# Reading a Binder Interface on a BACON Domain, One Mutation at a Time

## The methionine between two helices

The most distinctive residue of this site is a methionine on a target strand, touched by two different helices of the binder and by the binder's last residue. Beside it lies an asparagine that offers hydrogen bonds. A binder here has to satisfy an oily neighbor and a polar one almost side by side.

The target is a BACON domain-containing protein from Weeksellaceae, and the binder is a 64-residue minibinder. The structures are model-generated and the binding effects are predictions from scoring those interfaces; nothing here is measured.

Target sequence: MNFTLPLIASIAILSVFSSCKEREEDPNESLSVAFTVQATPGVKIKSVVTQVGTVQSTKFNVPGTTWSSEPQIVNTSQGAVHLASTAEGTGADSRLIVRIFVNGEQKAVDTANGINLMAKTVVDFNK

Starting binder sequence: NSEEEIEKLVKEMVKILKELRKKYGLDNNILSYILKRMLEERKEDFGGDEEIIAKINFEVIKRL

Here is the predicted structure of the unmutated complex.
């Protein structure tokens, strides 16, 4: 199941950011966060909701089968970042994949399959 | 008051969905359909306000 993603090709642009996983983090640090939603052909993405701390942003009826946020600076004191998406698939093999990237590295992912698609993931900075 | 009513509804829907998932072994595809139907039944309670429905949907999904 692990595979070369189109996003990996995009992350290759960020290959200069090849820092190792942080050991002990400063409890209050700034991170670059990006969200992506990807679906198989024919899937209709009905909603994408992101939450950074207490601030939510919602997009409805996203055109196409891919969506990406602009990277944004998030402070770990905000607690967590959440991503959820709903979609309508065309059959049992339809997929919806949601990802959160922190500093260019995928830190969270969820995959849903079928006609009634619901996927959600989180990066919790306080764990 | 409106914020409090939303929170109460979210908690109730999460409880129902978790109980159904546990009792019947439902997958997320079925749960998503049930959630959609539950929200449709409540749509008029909020004057058809899609922003409120989306907020409820998101809060439920987060907690499942």
């Amino acid at each position: 199941m692990n595979f070369t993603l189109p996003l990996i090709a995009s992350i290759a642009i960020l290959s200069v950011f090849s820092s190792c996983k942080e050991r002990e983090e400063d409890p209050n640090e700034s991170l670059s966060v990006a969200f992506t939603v990807q679906a198989t052909p024919g899937v209709k993405i009905k909603s994408v909701v992101t939450q950074v701390g207490t601030v939510q942003s919602t997009k409805f009826n996203v055109p196409g089968t891919t969506w990406s946020s602009e990277p944004q600076i998030v402070n770990t004191s905000q607690g967590a970042v959440h991503l959820a998406s709903t979609a309508e698939g065309t059959g049992a093999d339809s997929r919806l994949i949601v990802r959160i990237f922190v500093n260019g590295e995928q830190k969270a992912v969820d995959t849903a399959n079928g006609i009634n698609l619901m996927a959600k993931t989180v990066v919790d900075f306080n764990k | 008051n409106s914020e409090e009513e939303i929170e109460k509804l979210v908690k109730e829907m999460v409880k129902i969905l978790k109980e159904l998932r546990k009792k019947y072994g439902l997958d997320n595809n079925i749960l998503s359909y049930i959630l959609k139907r539950m929200l449709e039944e409540r749509k008029e309670d909020f004057g058809g306000d899609e922003e409120i429905i989306a907020k409820i949907n998101f809060e439920v999904i987060k907690r499942l």

The methionine is the target's Met118 and the asparagine is its Asn116. In the starting design, helix 2 of the binder brings Asn28, Asn29, Ser32 and Tyr33 to this region, while Lys36 forms a salt bridge with the target's Glu88. Helix 3 lies across the strands: Ala54 meets Phe60, Phe58 covers Val49, Gln51, Gln56 and Ala84, and Ile61 reaches Met118 and Lys120. The binder's terminal Leu64 also rests on Met118.

Each mutant below carries one mutation and is compared with the baseline, the best design so far. A mutation joins the baseline only when the mutant is predicted to bind better.

## Helix 2 at Met118, helix 3 across the strands

Q: I hope you don't mind my asking, but does Ser32 to Ala, on helix 2, reduce how well the binder holds onto the target?

A: No, the predicted hold becomes firmer, and Ala32 enters the baseline. Ser32 touches the target's Asn116 and Met118, and Ala32 touches the same pair. The serine makes no hydrogen bond to the target, so a likely reason is that a small nonpolar side chain suits Met118 better than a hydroxyl does.

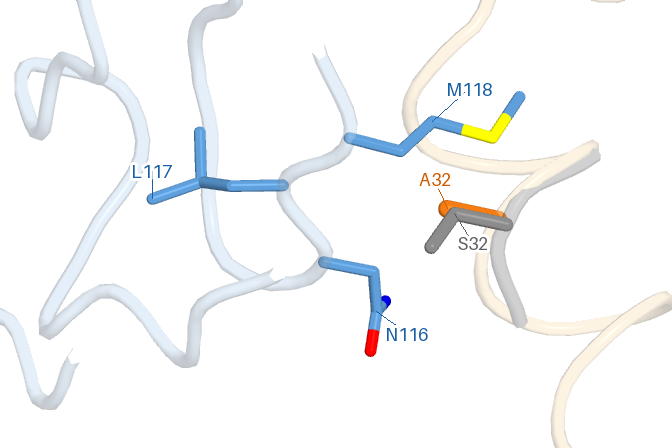
Close-up of Ser32 to Ala, with the old side chain gray, the new one orange, and the target's Asn116, Leu117 and Met118 blue. The close-ups each come from a single predicted structure, whose polar contacts are dashed; a bond that most other predictions lack is treated as absent in the text.

Q: Does Lys55 to Arg, on helix 3, make this binder a weaker binder of the target?

A: No, predicted binding is about the same, and the baseline keeps Lys55. Lysine and arginine both have only marginal contact with the target's Gln56. The swap also preserves the positive charge, so little at the interface should change.

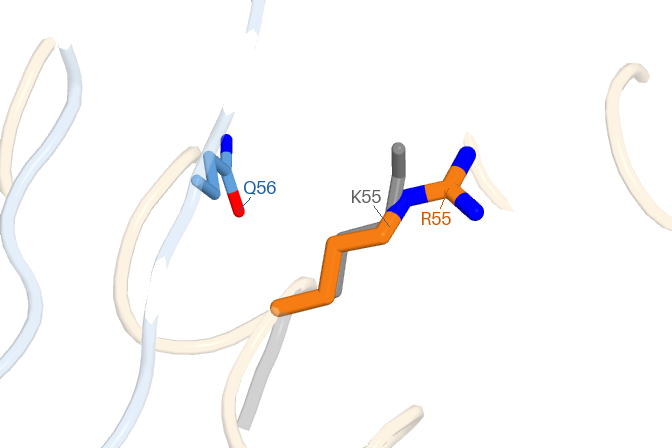
Close-up of Lys55 to Arg, with the target's Gln56.

Q: Describe how the Phe58 to Tyr mutant, altered in the middle of helix 3, binds the target compared with the baseline.

A: It is predicted to bind more tightly, and Tyr58 enters the baseline. Phe58 packs against the target's Val49, Gln51, Gln56 and Ala84. Tyr58 keeps all four contacts and adds a hydrogen bond to Gln51. The probable benefit is that tyrosine retains the aromatic ring while giving a polar neighbor a partner.

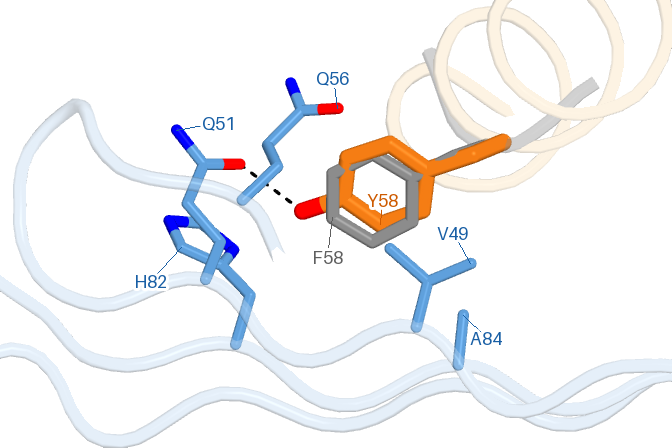
Close-up of Phe58 to Tyr, with the target's Val49, Gln51, Gln56, His82 and Ala84.

## The Asn116 side of helix 2

Q: Is the effect of Asn29 to Asp on affinity positive, negative, or null?

A: Null, as far as the prediction can tell, so Asn29 stays in the baseline. Its side chain hydrogen-bonds to the target's backbone at Ile115 and Asn116, and to the side chain of Asn116. Asp29 keeps these bonds and also packs against Gly114 and Asn116. Asparagine and aspartate are close in size and both polar, which probably explains why the exchange is tolerated.

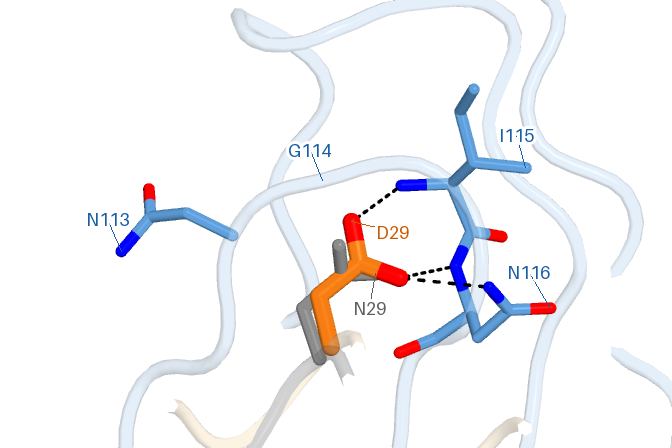
Close-up of Asn29 to Asp, with the target's Asn113, Gly114, Ile115 and Asn116.

Q: Does Tyr33 to Ser, on helix 2, reduce the binder's affinity for the target?

A: Yes, predicted affinity falls by a large margin, and Tyr33 stays. The tyrosine packs on the target's Asn116. Ser33 still touches Asn116 and even hydrogen-bonds to it, but elsewhere the binder's Asn29 loses its bond to the Asn116 side chain, and Lys62 loses its packing on His82. The new hydrogen bond seems a poor exchange for the broad aromatic surface.

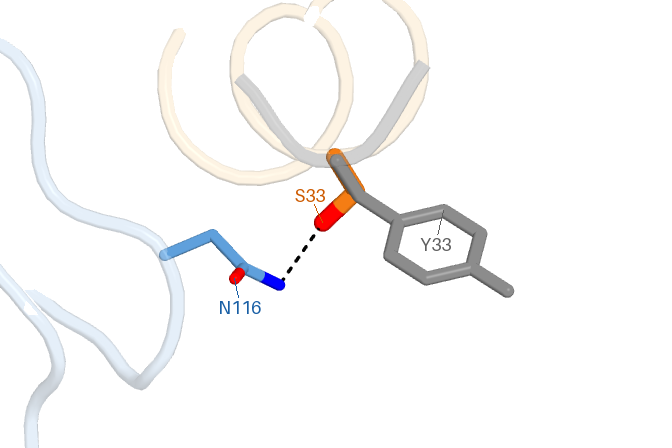
Close-up of Tyr33 to Ser, with the target's Asn116.

Q: I hope you don't mind my asking, but does Ala32 to Lys reduce how well the binder holds onto the target?

A: Yes, the predicted hold is greatly reduced, and Ala32 remains in the baseline. Alanine sits against the target's Asn116 and Met118. With lysine, the model no longer settles on a dependable arrangement, so there are no new contacts to interpret. A long, charged side chain is probably a bad match for a place occupied by a small nonpolar one.

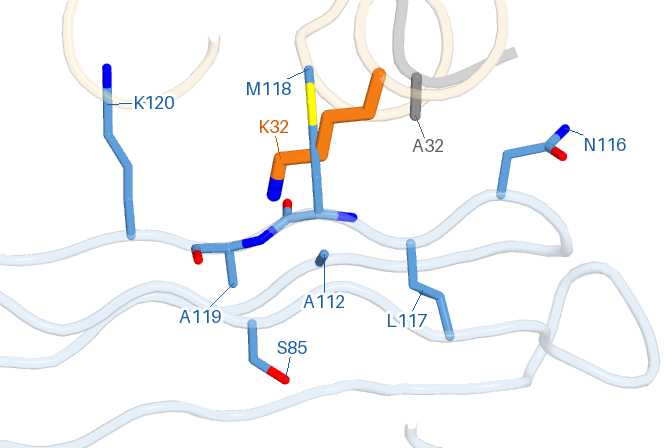
Close-up of Ala32 to Lys, the mutant laid onto the earlier design's pose, with the target's Ser85, Ala112, Asn116, Leu117, Met118, Ala119 and Lys120.

## Helix 3 from Phe60 to the binder's last residue

Q: Does Ala54 to Leu, near the start of helix 3, make this binder a weaker binder of the target?

A: Yes, far weaker by prediction, so the baseline retains Ala54. The alanine packs on the target's Phe60. The leucine mutant yields no trustworthy placement, which leaves its contacts unknown. Leucine is just as nonpolar in character, so its added bulk is the likelier problem.

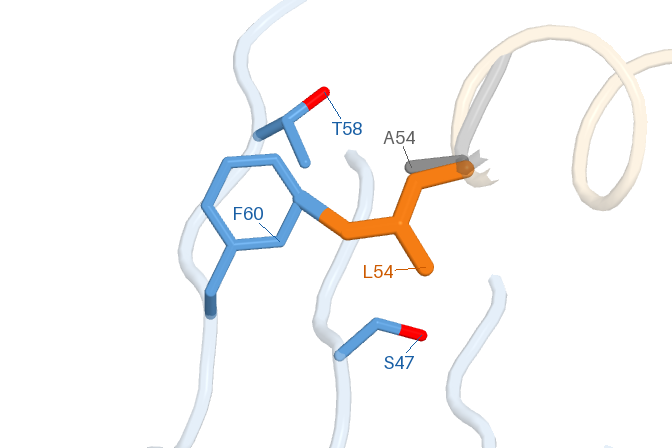
Close-up of Ala54 to Leu, with the target's Ser47, Thr58 and Phe60.

Q: Describe how the Leu64 to Lys mutant, changed at the binder's final residue, binds the target compared with the baseline.

A: It is predicted to bind much more weakly, and Leu64 is kept. Leucine rests on the target's Met118, one nonpolar side chain against another. The model cannot place the lysine mutant reliably. Putting a positive charge where an oily contact used to be is a reasonable explanation for the loss.

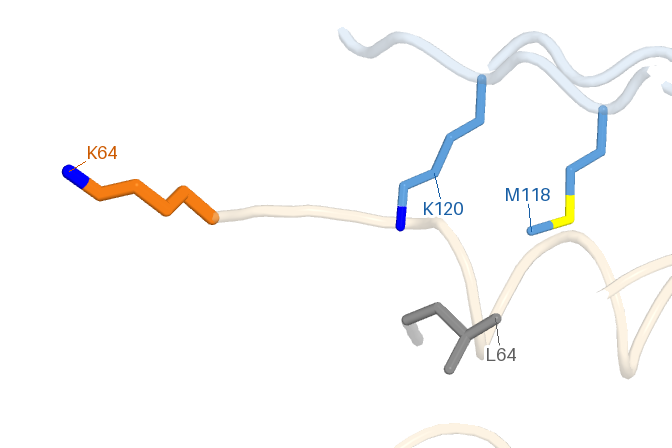
Close-up of Leu64 to Lys, the mutant laid onto the earlier design's pose, with the target's Met118 and Lys120.

Q: Is the effect of Ile61 to Trp, toward the end of helix 3, on affinity positive, negative, or null?

A: Negative, and strongly so in the prediction; Ile61 stays. Trp61 preserves the isoleucine's packing on the target's Met118 and Lys120 and its backbone hydrogen bond to Lys120. The changes are elsewhere: the binder's Leu35 and Asn57 now touch Met118, but Asn28 leaves it, and Asn29 loses its bonds to both the backbone and side chain of Asn116. Tryptophan's size may be what disturbs helix 2.

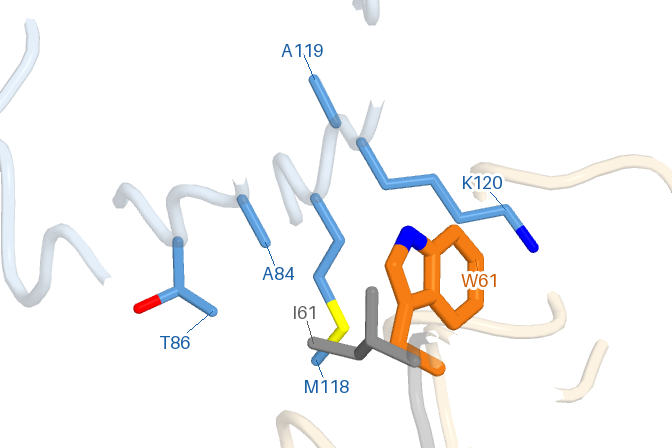
Close-up of Ile61 to Trp, with the target's Ala84, Thr86, Met118, Ala119 and Lys120.

Q: Does Tyr58 to Asn reduce the binder's affinity for the target?

A: Yes, affinity is expected to drop sharply, and Tyr58 remains. The tyrosine packs on the target's Val49, Gln51, Gln56 and Ala84 and hydrogen-bonds to Gln51. No reliable pose emerges for the asparagine mutant. Asparagine is polar but small and has no ring, so it probably cannot replace that broad contact.

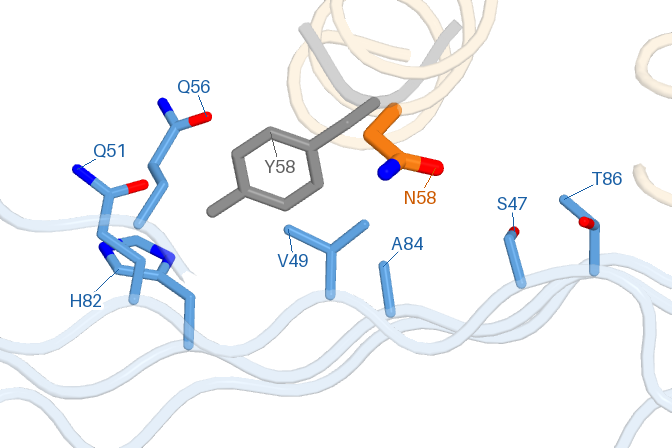
Close-up of Tyr58 to Asn, the mutant laid onto the earlier design's pose, with the target's Ser47, Val49, Gln51, Gln56, His82, Ala84 and Thr86.

## Back and forth between the Asn116 loop and the strands

Q: I hope you don't mind my asking, but does Asn29 to Phe reduce how well the binder holds onto the target?

A: Yes, the hold is predicted to be far poorer, and Asn29 stays. The asparagine side chain bonds to the target's backbone at Ile115 and Asn116 and to the Asn116 side chain. The phenylalanine mutant has no pose worth trusting. Its side chain cannot form such hydrogen bonds and is much larger, and either difference could matter.

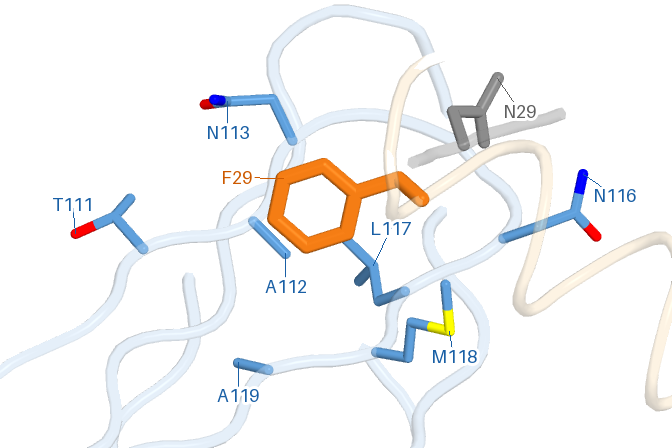
Close-up of Asn29 to Phe, the mutant laid onto the earlier design's pose, with the target's Thr111, Ala112, Asn113, Asn116, Leu117, Met118 and Ala119.

Q: Does Glu50 to Gln, at the beginning of helix 3, make this binder a weaker binder of the target?

A: No, the prediction shows essentially unchanged binding, and the baseline keeps Glu50. Both side chains pack on the target's Phe60. They are nearly the same size, and the negative charge does not appear to matter much here.

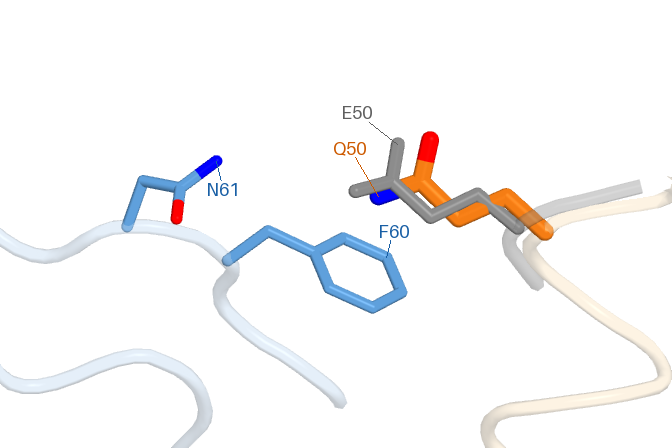
Close-up of Glu50 to Gln, with the target's Phe60 and Asn61.

Q: Describe how the Ile61 to Phe mutant binds the target compared with the baseline.

A: Its predicted binding is much weaker, so Ile61 is retained. Isoleucine packs on the target's Met118 and Lys120, while its backbone hydrogen-bonds to Lys120. The model gives no dependable pose for phenylalanine. As with tryptophan at this position, a bulky aromatic ring seems unwelcome where isoleucine fits.

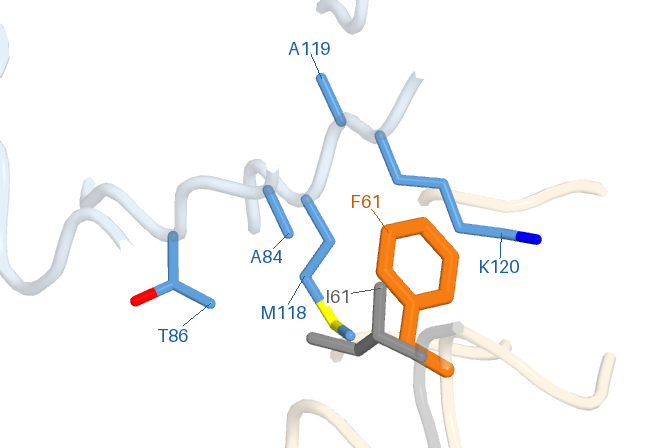
Close-up of Ile61 to Phe, with the target's Ala84, Thr86, Met118, Ala119 and Lys120.

Q: Is the effect of Ala32 to Leu on affinity positive, negative, or null?

A: Negative, with a large predicted loss, and Ala32 stays. The alanine touches the target's Asn116 and Met118, whereas the leucine mutant cannot be placed with confidence. Leucine is nonpolar, so charge is not the issue this time; size is the more plausible one.

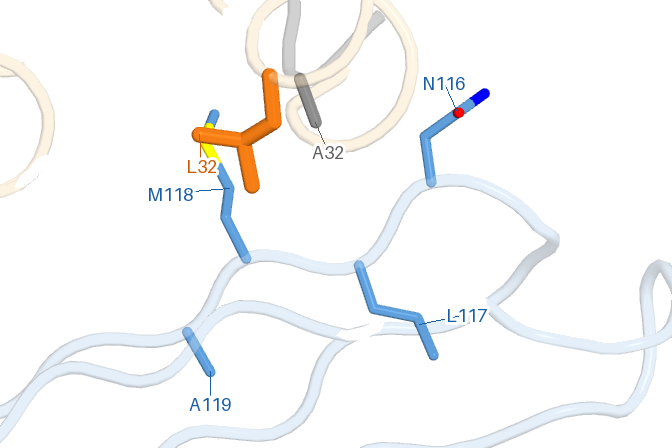
Close-up of Ala32 to Leu, the mutant laid onto the earlier design's pose, with the target's Asn116, Leu117, Met118 and Ala119.

Q: Does Asn29 to Lys reduce the binder's affinity for the target?

A: Yes, affinity is predicted to decrease greatly, and Asn29 is kept. Its hydrogen bonds to the target's Ile115 and Asn116 have no confirmed replacement, because the lysine mutant lacks a reliable pose. Lysine is polar, so polarity alone is not enough; its greater length and positive charge are the likely obstacles.

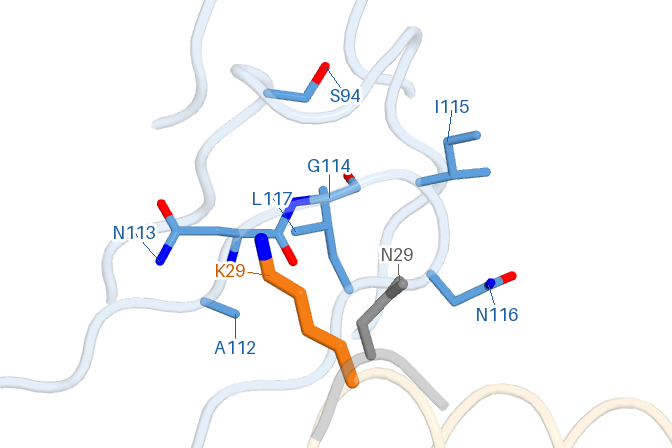
Close-up of Asn29 to Lys, the mutant laid onto the earlier design's pose, with the target's Ser94, Ala112, Asn113, Gly114, Ile115, Asn116 and Leu117.

Q: I hope you don't mind my asking, but does Ala32 to Ser, which restores the original residue, reduce how well the binder holds onto the target?

A: Yes, the predicted hold is much reduced, so Ala32 remains. Ser32 still touches the target's Asn116 and Met118, and the binder's Asn29 even gains a hydrogen bond to the backbone of Asn113 and packing on Gly114. These contacts do not explain so large a loss. The direction does agree with the earlier gain from serine to alanine, again hinting that a hydroxyl is unfavorable here.

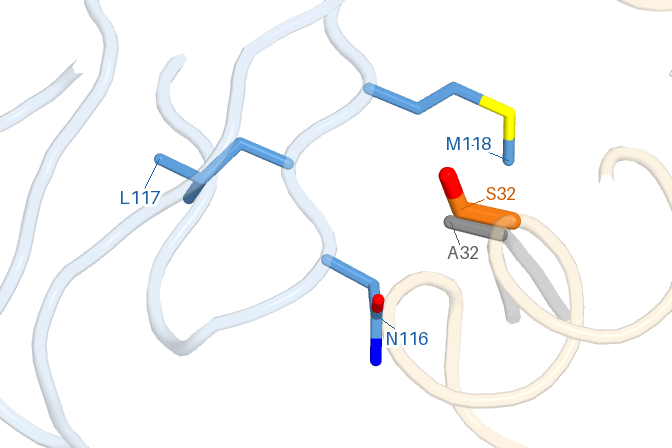
Close-up of Ala32 to Ser, with the target's Asn116, Leu117 and Met118.

Q: Does Arg63 to Phe, next to the end of the binder, make it a weaker binder of the target?

A: Yes, plainly weaker by prediction, and Arg63 stays. Both side chains have only a slight contact with the target's Lys120, so the contacts offer no clear explanation for the loss.

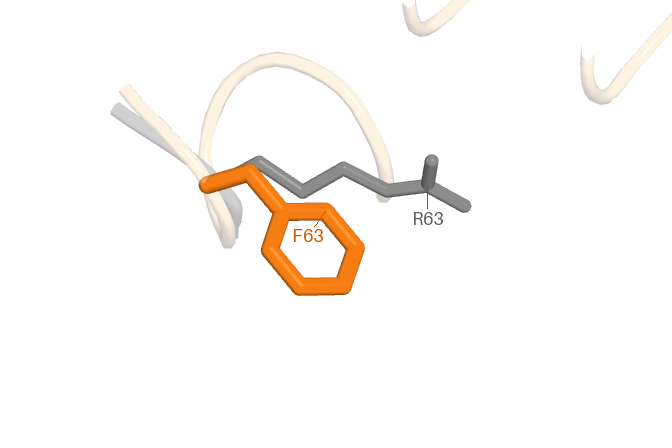
Close-up of Arg63 to Phe, where no target residue is close enough to be drawn.

Q: Describe how the Asn57 to Gln mutant, altered in helix 3 beside Tyr58, binds the target compared with the baseline.

A: It is predicted to bind more tightly, and Gln57 enters the baseline. Asn57 has little more than a passing contact with the target's Thr86, while Gln57 packs against it. Glutamine has the same amide group on a longer side chain, and that extra reach probably accounts for the better contact.

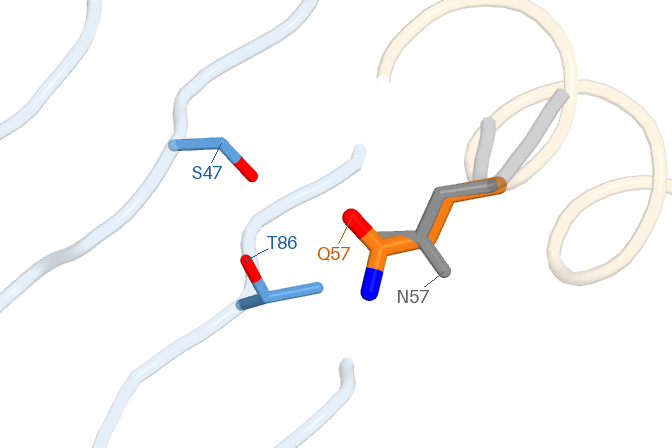
Close-up of Asn57 to Gln, with the target's Ser47 and Thr86.

Q: Is the effect of Tyr33 to Trp on affinity positive, negative, or null?

A: Null, or too small for the prediction to separate, so Tyr33 stays. Both residues pack on the target's Asn116. Both are also large and aromatic, which may be the feature that matters at this position.

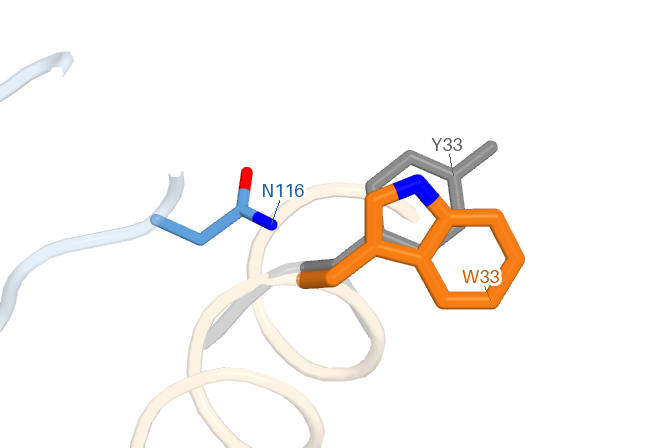
Close-up of Tyr33 to Trp, with the target's Asn116.

## The assembled interface

The best design overall is the baseline carrying Ala32, Tyr58 and Gln57. It is predicted to bind far better than the starting design, and its modelled interface is confident.

Final binder sequence: NSEEEIEKLVKEMVKILKELRKKYGLDNNILAYILKRMLEERKEDFGGDEEIIAKIQYEVIKRL

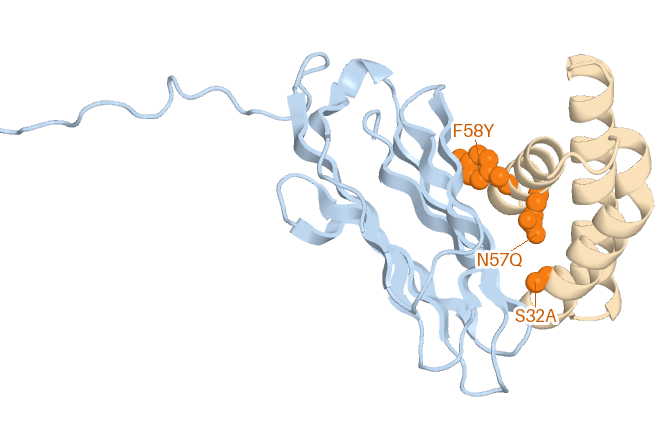
The whole final complex, with the target pale blue, the binder pale orange, and the side chains that differ from the start shown as orange spheres.

## What this target wants from a binder

Around the target's Asn116 and Met118, the predictions favor a closely fitted helix 2. Position 32 wants alanine: serine, lysine and leucine all score worse there, which points to a side chain both small and nonpolar. Position 29 wants a compact polar residue that can hydrogen-bond near Asn116. Asparagine and aspartate do about equally well, whereas phenylalanine and lysine are to be avoided. Position 33 wants a large aromatic residue, tyrosine or tryptophan, and serine is a poor substitute even with its own hydrogen bond.

Across the strands, position 58 of helix 3 is central. It favors an aromatic ring, preferably tyrosine, whose hydrogen bond to the target's Gln51 accompanies a predicted gain. Asparagine there is costly. Position 57 favors glutamine, which reaches the target's Thr86. At position 54, facing Phe60, keep alanine and avoid leucine.

Near the target's Met118 and Lys120, position 61 favors isoleucine over tryptophan or phenylalanine, and position 64 favors leucine over lysine. Positions 50 and 55 tolerate the conservative swaps tried. Position 63 is better left as arginine than changed to phenylalanine, though the contacts do not show why. Overall, the predictions favor matching size and polarity at each position over simply adding bulk, charge or hydrogen bonds.